Target, a histidine kinase from Bacillus taeanensis (possibly a single domain of it): MEQLQEWKDAVYPALLSKAEEFHLLGYGRVTTNEVWNCVMAKLERKNEEYMLHQFINVILRMSVNEYMNWLTIKAYQAPGLFIGDQAT

Starting antibody Fv, VH and VL: VH: QVQLVESGGGVVQPGRSLRLSCAASGFTFSSYSMHWVRQAPGKGLEWVAIIMSITNKKYYADSVKGRFTISRDNSKNTLHLQMNSLRAEDTAIYYCARWRSFPTDDDYDYDKDVWGQGTTVTVSS VL: QSVLTQPPSVSEAPRQRVTISCSGSSSNIGNNEVNWYQQFPGKAPKLLIYYDNQRPSGVSDRFSGSKSGTSASLAISGLQSEDEAYYYCAAWDQSLFRWVFGGGTKLTVL

Predicted complex (target, then binder):
């Protein structure tokens, strides 16, 4: 996991490309840090060492659906969050 | 109150230029990619352009590419559309739009689009 | 010609249910989410449905969206006179590299 954080600068062009893809698809306020956090959470779950090209592929293949699913999971795990991403 | 207000429309002859403006208020303008969408009289909606918030990269529909330029001034919370070499088929109501985004902890209106009321451009002899 | 195909009009009686179809291709609806917009005469479009079937806060649950293959549908139940408007589907088109809209469907409540 620490190796992945060291690579953040190396993969920044992929993070940027993904974030701008989401903007084109109608999600006009998503940042490279938010994409990074999603990718990191996904890779930490597997607890494996990765090659740089595998890491880039995870970023580039991430879909809106995968990102939305992560937000839903994150919402259930955070205090005060409810069905969806808003407190009810 | 989240609001977008377009201005700068008018009647012009073919081949002339116009510059549209869109004033934004009530949200962090610099954080959002912004769009122009137009609607010809009695017709449907046509996407025109986007300017990216992260890089200021710009993309255009083929019908306007090379003639129109989208730009933004984050210090004034304004979006612009410079329209050159206008044609009769550019006649439309022009809307600026901030589209919805992903859920965040600090943006309760993430799932709503914001559109202006539109500004009318008429290109005729 | 619209890239996405919608019927030009639909009509139904009050309190009934109507569906509005939207037909596209693999370069748009088939691989990308579908949005639906409501537009009253002289007003800007309003987002009604995003990501195929999600409603923004404040949109009545009488509106629902669905998608199958390269086609999408907007359903409106419990029709009311204030539902009379134009309805547009929209999606990103990967091949054309732009957003594409349907030609719009005029809903009349009889």
């Amino acid at each position: 996991m620490e190796q992945l954080q060291e690579w953040k600068d190396a993969v920044y062009p992929a993070l940027l490309s993904k974030a701008e893809e989401f903007h084109l698809l109608g999600y006009g306020r998503v940042t490279t840090n938010e994409v990074w956090n999603c990718v990191m959470a996904k890779l930490e779950r597997k607890n494996e060492e990765y090659m740089l090209h595998q890491f880039i592929n995870v970023i580039l293949r991430m879909s809106v659906n995968e990102y939305m699913n992560w937000l839903t999971i994150k919402a259930y795990q955070a205090p005060g969050l409810f069905i969806g991403d808003q407190a009810t | 109150q989240v609001q977008l207000v377009e201005s700068g429309g008018g009647v012009v002859q073919p081949g002339r230029s116009l510059r549209l403006s869109c004033a934004a208020s009530g949200f962090t303008f610099s954080s959002y990619s912004m769009h122009w969408v137009r609607q010809a009289p009695g017709k449907g909606l046509e996407w025109v352009a986007i300017i990216m918030s992260i890089t200021n990269k710009k993309y255009y529909a083929d019908s306007v590419k090379g003639r129109f330029t989208i730009s933004r001034d984050n210090s004034k919370n304004t979006l612009h559309l410079q329209m050159n070499s206008l044609r009769a088929e550019d006649t439309a109501i022009y809307y600026c739009a901030r589209w919805r985004s992903f859920p965040t902890d600090d943006d309760y209106d993430y799932d709503k689009d914001v559109w202006g009321q539109g500004t009318t451009v008429t290109v005729s002899s | 010609q619209s890239v996405l195909t919608q019927p030009p009009s639909v009509s139904e009686a009050p309190r009934q249910r109507v569906t509005i179809s939207c037909s596209g291709s693999s370069s748009n609806i088939g691989n990308n989410e579908v949005n639906w917009y409501q537009q009253f005469p002289g007003k800007a479009p309003k987002l009604l449905i995003y990501y195929d079937n999600q409603r923004p806060s404040g949109v009545s649950d009488r509106f629902s969206g669905s998608k199958s293959g390269t086609s999408a549908s907007l359903a409106i139940s419990g029709l009311q006179s204030e539902d009379e408007a134009y309805y547009y589907c929209a999606a990103w088109d990967q091949s054309l590299f732009r957003w594409v809209f349907g030609g719009g469907t005029k809903l009349t409540v009889l």

The site centres on a target loop, Gly26 to Val30, and two helical stretches, one bearing Leu16, Glu20, Phe22, His23, Leu24 and Leu25, the other Val64, Tyr67, Met68 and Leu71. In the starting design, CDR-H2 and CDR-L3 meet the first helix, while CDR-H3 follows the loop and reaches the second.

Binder residues are labelled VH or VL and numbered sequentially along each chain; residues without a chain label belong to the target. All structures and effects on binding described here are computed predictions, not laboratory measurements.

## Round 1: VH position 53

VH S53L is predicted to impair binding severely, and the starting design remains the running best. The CDR-H2 serine only grazes target His23 and Gly28, whereas leucine rests against His23. VH Ser33 also gains contact with Gly28, and VH Thr104 a hydrogen bond to Arg29. These gains do not explain the result, although a bulkier side chain may be hard to accommodate here.

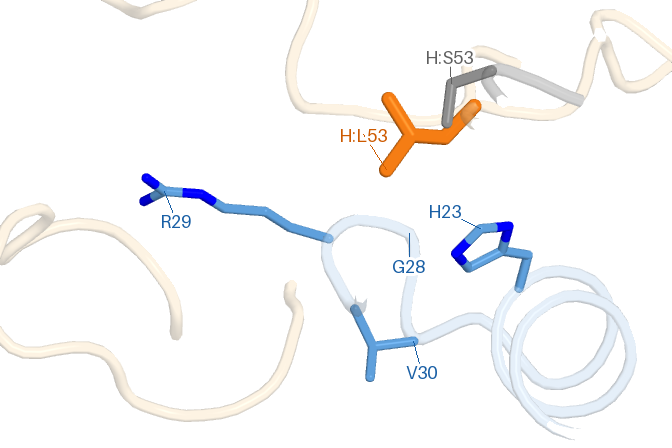
VH S53L beside target His23, Gly28 and Arg29, with the old side chain gray, the new one orange and target residues blue. These views use one predicted model apiece and draw its polar contacts as dashes; the text goes by what most predictions agree on, which may be fewer bonds.

## Round 2: VH position 102

With VH F102L, predicted affinity falls. The CDR-H3 phenylalanine occupies a hydrophobic pocket formed by target Phe22, Tyr27, Val30, Val64, Tyr67, Met68 and Leu71. Leucine reaches only Tyr27, Val30 and Tyr67, which suggests that it has suitable chemistry but leaves the pocket underfilled. Phenylalanine is retained.

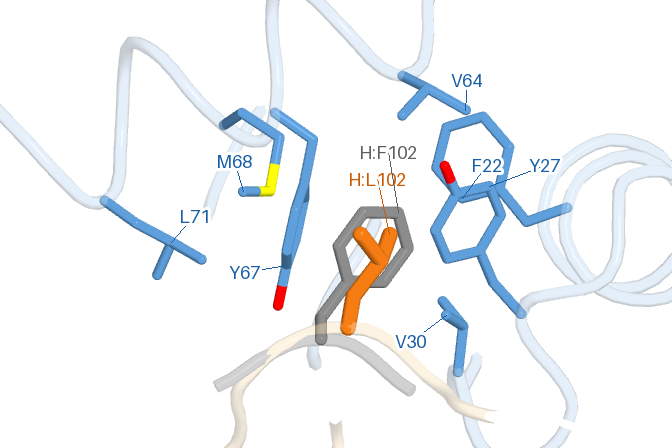
VH F102L among target Phe22, Tyr27, Val30, Tyr67 and Met68.

## Round 3: VH positions 100 and 103, VL position 51

VH R100Y + VH P103K + VL Y51T is predicted to improve binding and becomes the running best. VH Tyr100 keeps the backbone pairing with target Gly28, trades arginine's hydrogen bond to the Gly26 backbone for one to the Leu25 backbone, and lies against Tyr27 as well as Gly26. VH Lys103 largely gives up proline's contact with Leu71.

In CDR-L2, tyrosine's contacts with Val64 and Asn65 give way to a threonine that touches Met68 and hydrogen-bonds to Tyr27. VL Glu33, the previous partner of Tyr27, now meets Val64 instead. A better fit around Tyr27 may underlie the gain, but no single edit can be credited.

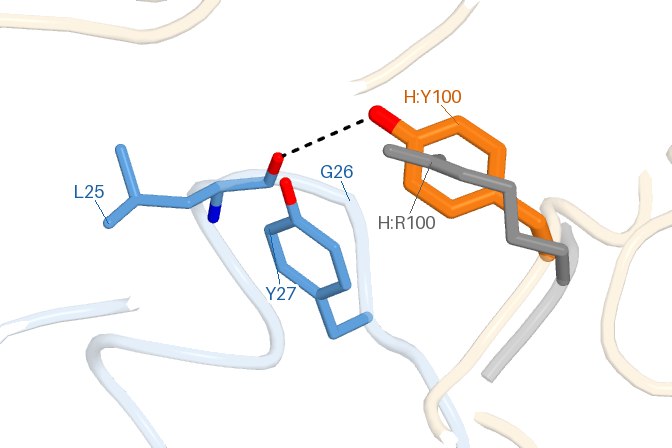
VH R100Y with target Leu25, Gly26 and Tyr27.

## Round 4: VH positions 55, 100 and 102

VH T55R + Y100L + F102I ranks far worse than the running best and is discarded. Arginine replaces threonine's hydrogen bond to target Glu20 with a salt bridge, but VH Leu100 scarcely reaches the loop that tyrosine engages. In the pocket, VH Ile102 loses Phe22, Val64 and Tyr67, and neighbouring VH Ser101 loses its bond to the Arg29 backbone. A loosened CDR-H3 is a plausible cause, though the edits are not separated.

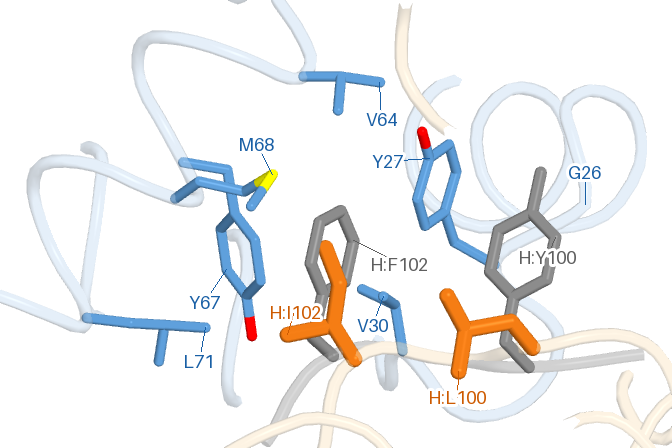
VH Y100L + F102I with target Gly26, Tyr27, Val30, Met68 and Leu71.

## Round 5: VH position 31

VH S31D is predicted to be neutral and is not carried forward. Like serine, the CDR-H1 aspartate lies against target Arg29, and it adds a salt bridge. The cost of stripping water from the charges may offset their attraction.

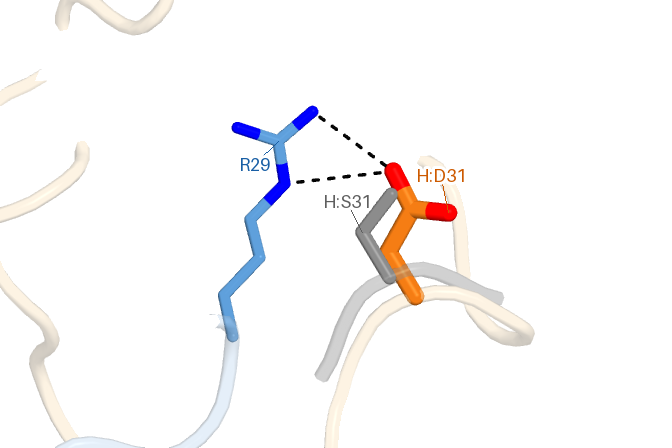
VH S31D next to target Arg29.

## Round 6: VH positions 33 and 102, VL position 33

Predicted affinity falls sharply for VH S33I + VH F102Y + VL E33L, and the running best stands. The variant cannot be placed reliably on the target, so its contacts are unknown. The edits remove the serine hydroxyl that bonds to His23, add a hydroxyl to the pocket-filling ring, and remove a charge beside Val64. Any of these could contribute.

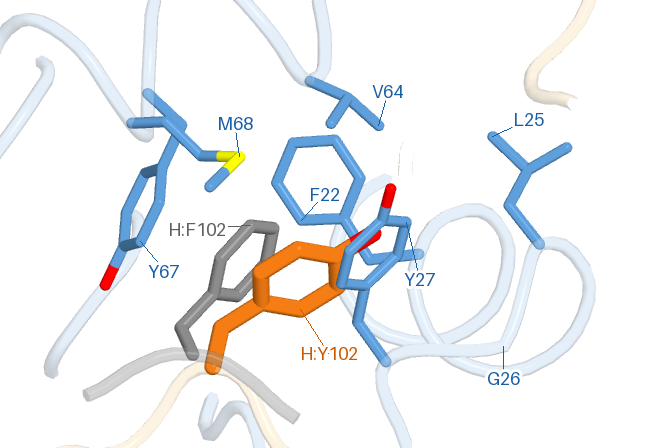
VH F102Y, superimposed on the earlier design's pose, with target Phe22, Tyr27, Val64 and Tyr67.

## Round 7: VH position 52

VH M52K is predicted to be strongly deleterious and is dropped. The CDR-H2 methionine lies across target Glu20, His23 and Leu24, whereas the lysine variant has no dependable modelled complex. Despite the nearby glutamate, the position probably favors a nonpolar side chain over a charge that could become partly buried.

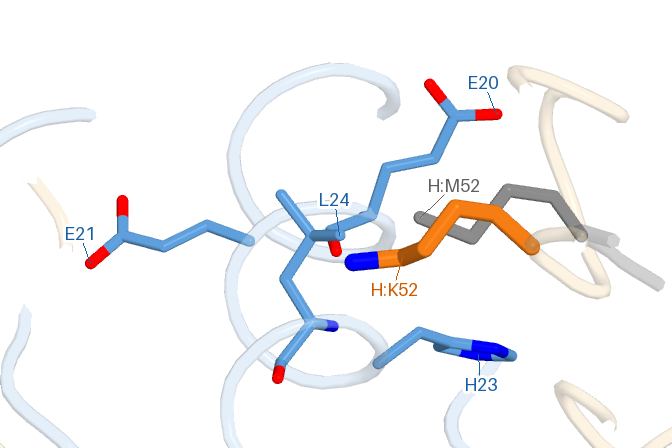
VH M52K, overlaid on the earlier design's pose, near target Glu20, Glu21, His23 and Leu24.

## Round 8: VH position 101

VH S101R ranks far worse, so serine stays. Serine contacts target Tyr27 and Arg29 and hydrogen-bonds to the Arg29 backbone; arginine keeps only the Tyr27 contact. VL Glu33 regains its bond to Tyr27, but VH Tyr100 loses its bonds to Leu25 and Gly28. A long cation beside Arg29 seems to disturb the close fit between CDR-H3 and the target loop.

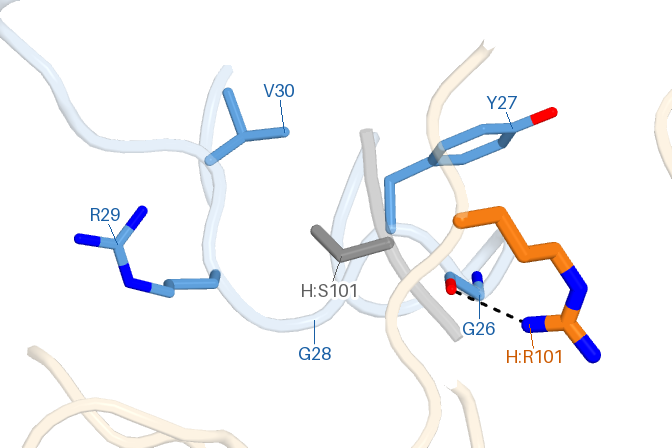
VH S101R along target Gly26 to Val30.

## Round 9: VH position 52

With VH M52L, predicted affinity rises, and the variant becomes the running best. Leucine keeps methionine's contact with target Glu20 but not those with His23 and Leu24. VH Lys57 now meets Glu20, while VH Ser33 loses its packing against His23 but keeps the hydrogen bond. The contacts alone do not explain the gain; a less flexible nonpolar side chain may help CDR-H2 settle against the helix.

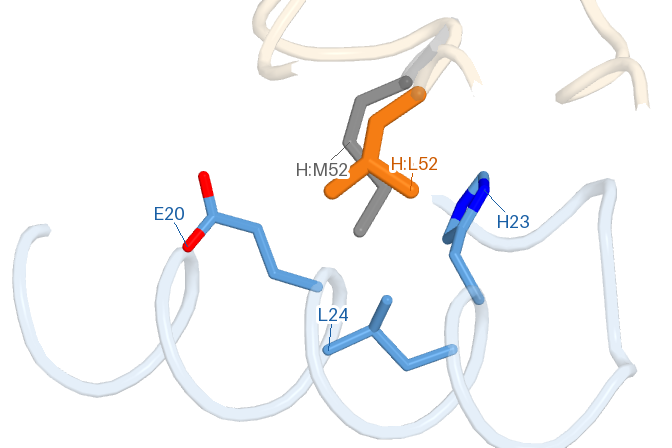
VH M52L with target Glu20, His23 and Leu24.

## Round 10: VH positions 32, 99 and 102

VH Y32E + W99L + F102W is predicted to impair binding greatly and is not kept. In the running best, these aromatic residues contact target Arg29, Gly26 and the hydrophobic pocket, respectively. No trustworthy arrangement emerges for the variant. Tryptophan may be too large for the pocket, or the loss of the other rings may deprive the binding loops of support.

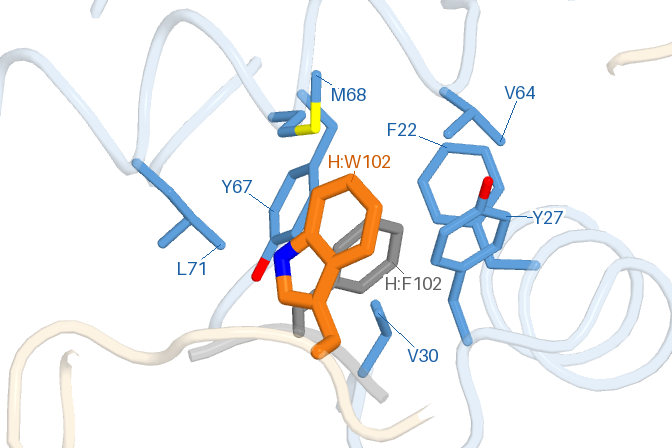
VH F102W among target Phe22, Tyr27, Val30, Tyr67 and Leu71.

## Round 11: VL position 33

For VL E33M, predicted affinity falls steeply, and glutamate is retained. This CDR-L1 residue contacts only target Val64 in the running best, yet methionine leaves the whole binding mode uncertain. So modest a contact does not account for the effect, and the carboxylate may have an indirect role in organizing nearby polar groups.

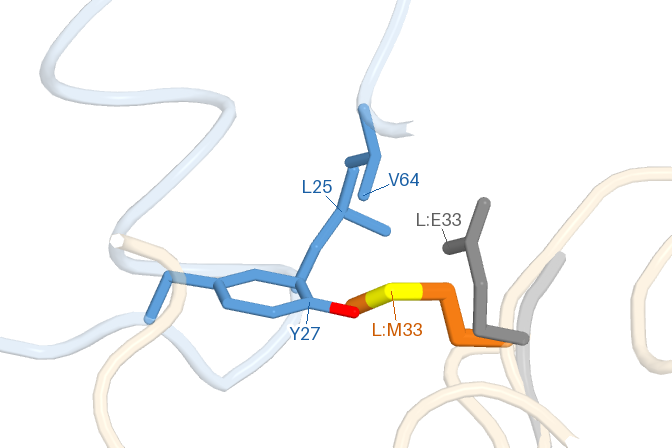
VL E33M, placed on the earlier design's pose, near target Leu25, Tyr27 and Val64.

## Round 12: VH positions 32, 33 and 105

VH Y32F + S33T + D105Y ranks worse and is set aside. Phenylalanine preserves the contact with target Arg29, and threonine keeps serine's hydrogen bonds while pressing more closely on His23 and Gly28. At VH position 105, an aspartate that just brushes Phe82 becomes a tyrosine lying against Ala75, Ala78 and Leu81. Arg29 gains a hydrogen bond from VH Tyr110 and loses contact with VH Ser31. The interface thus broadens without benefit, and the contacts do not reveal which edit is costly.

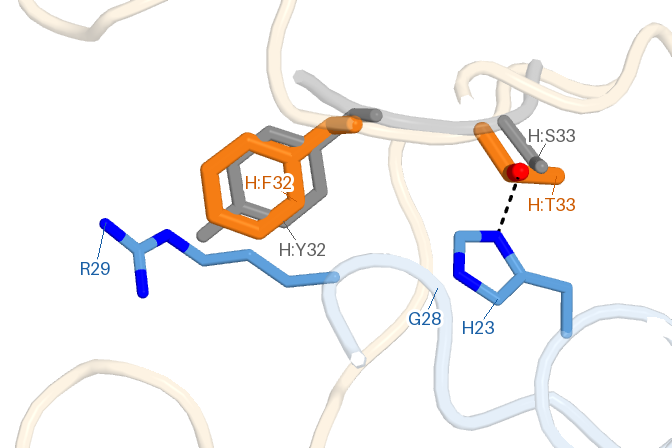
VH Y32F + S33T with target His23, Gly28 and Arg29.

## Round 13: VH position 102

VH F102E is predicted to be highly deleterious, leaving the running best unchanged. Of the pocket residues, glutamate retains only Val30 and Leu71, and it sits near the like charge of target Glu34. VH Ser101 also loses its bond to the Arg29 backbone, and VL Thr51 its contact with Met68. Charge burial and repulsion, added to lost packing, probably explain the size of the penalty.

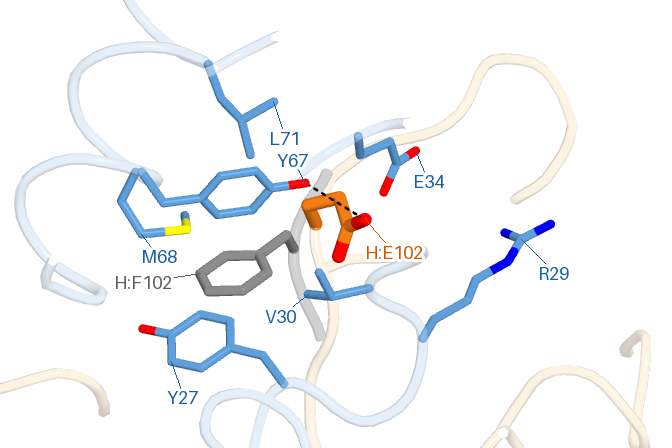
VH F102E with target Tyr27, Val30, Glu34 and Leu71.

## Round 14: VH positions 55 and 108, VL position 33

VH T55A + VH Y108D + VL E33G ranks far worse and is not adopted. Its position on the target is unresolved. Alanine cannot reproduce threonine's hydrogen bond to Glu20, and glycine removes the side chain that meets Val64. VH Tyr108 has no persistent target contact but might support CDR-H3. The result is consistent with round 11, without isolating the VL edit.

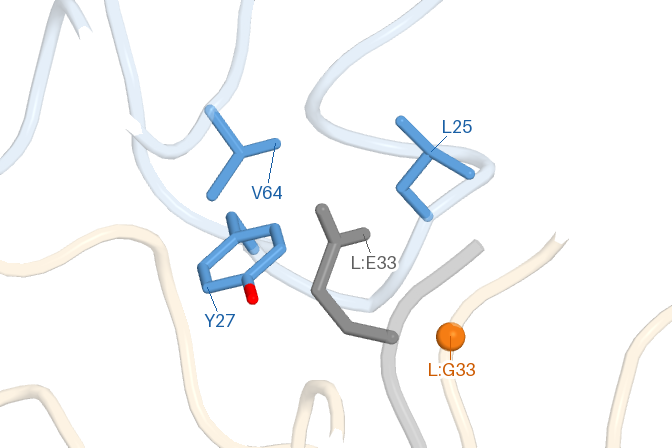
VL E33G, superimposed on the earlier design's pose, near target Leu25, Tyr27 and Val64.

## Round 15: VH position 59

VH Y59F is predicted to impair binding severely, so tyrosine remains. The CDR-H2 tyrosine rests on target Leu24, and removing just its hydroxyl leaves no reliably modelled complex. That nonpolar contact offers no explanation, since phenylalanine could in principle make it too.

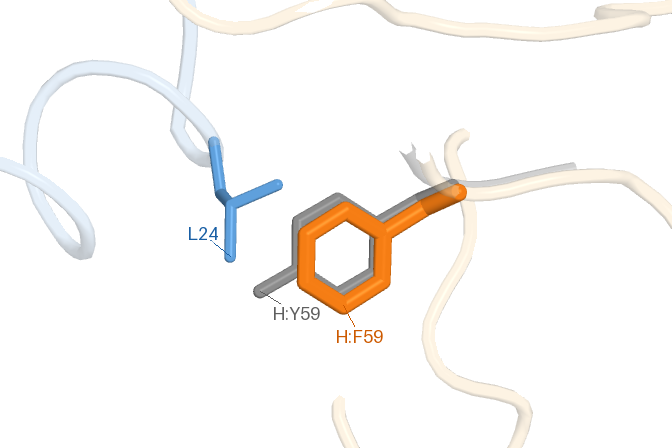
VH Y59F, overlaid on the earlier design's pose, beside target Leu24.

## Round 16: VH positions 33 and 55, VL position 33

With VH S33Q + VH T55K + VL E33Y, predicted affinity falls far below that of the running best. The original residues hydrogen-bond to target His23 and Gly28, hydrogen-bond to Glu20, and touch Val64, respectively. The variant's placement is too uncertain to assign contacts. Every replacement is larger, so crowding is possible, and the VL carboxylate is again lost.

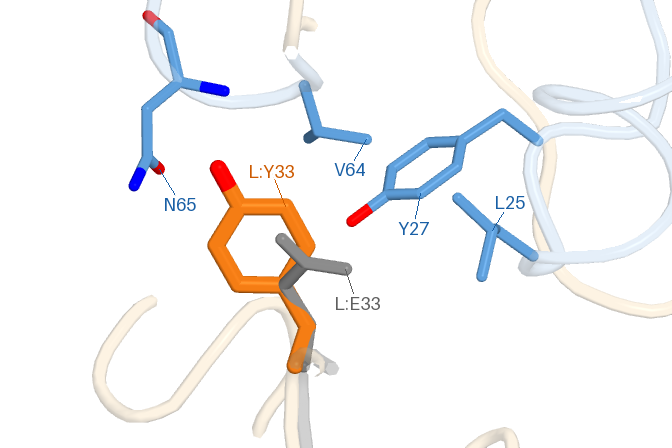
VL E33Y, placed on the earlier design's pose, near target Tyr27, Val64 and Asn65.

## Final design and target preferences

The best design overall comes from round 9. It carries VH M52L + VH R100Y + VH P103K + VL Y51T, has a confidently modelled interface, and is predicted to bind better than the start.

Final sequence: VH: QVQLVESGGGVVQPGRSLRLSCAASGFTFSSYSMHWVRQAPGKGLEWVAIILSITNKKYYADSVKGRFTISRDNSKNTLHLQMNSLRAEDTAIYYCARWYSFKTDDDYDYDKDVWGQGTTVTVSS VL: QSVLTQPPSVSEAPRQRVTISCSGSSSNIGNNEVNWYQQFPGKAPKLLIYTDNQRPSGVSDRFSGSKSGTSASLAISGLQSEDEAYYYCAAWDQSLFRWVFGGGTKLTVL

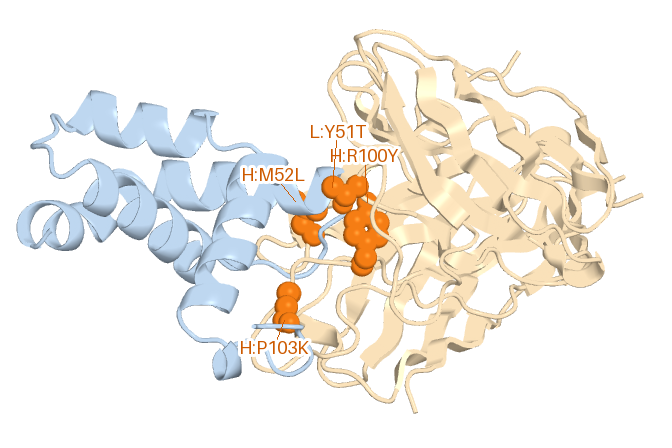
The whole final complex, with the target pale blue, the binder pale orange and side chains that differ from the start as orange spheres.

The predictions favor a CDR-H3 that fills the hydrophobic pocket with VH Phe102 and follows the target loop with a small, polar VH Ser101 and an aromatic VH Tyr100. That tyrosine is favored as part of a set with VH Lys103 and VL Thr51, which hydrogen-bonds to Tyr27.

Along the first helix, the preferred design has small serines at VH positions 33 and 53, a nonpolar VH Leu52, and polar partners for Glu20 in VH Thr55 and VH Lys57. Aromatic VH Tyr59, VL Trp92, VL Phe97 and VL Trp99 cover the patch formed by Leu24 and Leu25, although these VL residues are untested. VH Asp106 and VH Asp107 pair with Arg29, and an acid at VH position 31 brings no predicted gain.

The predictions disfavor a smaller or acidic residue in the pocket, lysine at VH position 52, and bulky replacements at VH positions 53 and 101. They also favor keeping VL Glu33 and the hydroxyl of VH Tyr59, both of which appear to matter more than their target contacts suggest.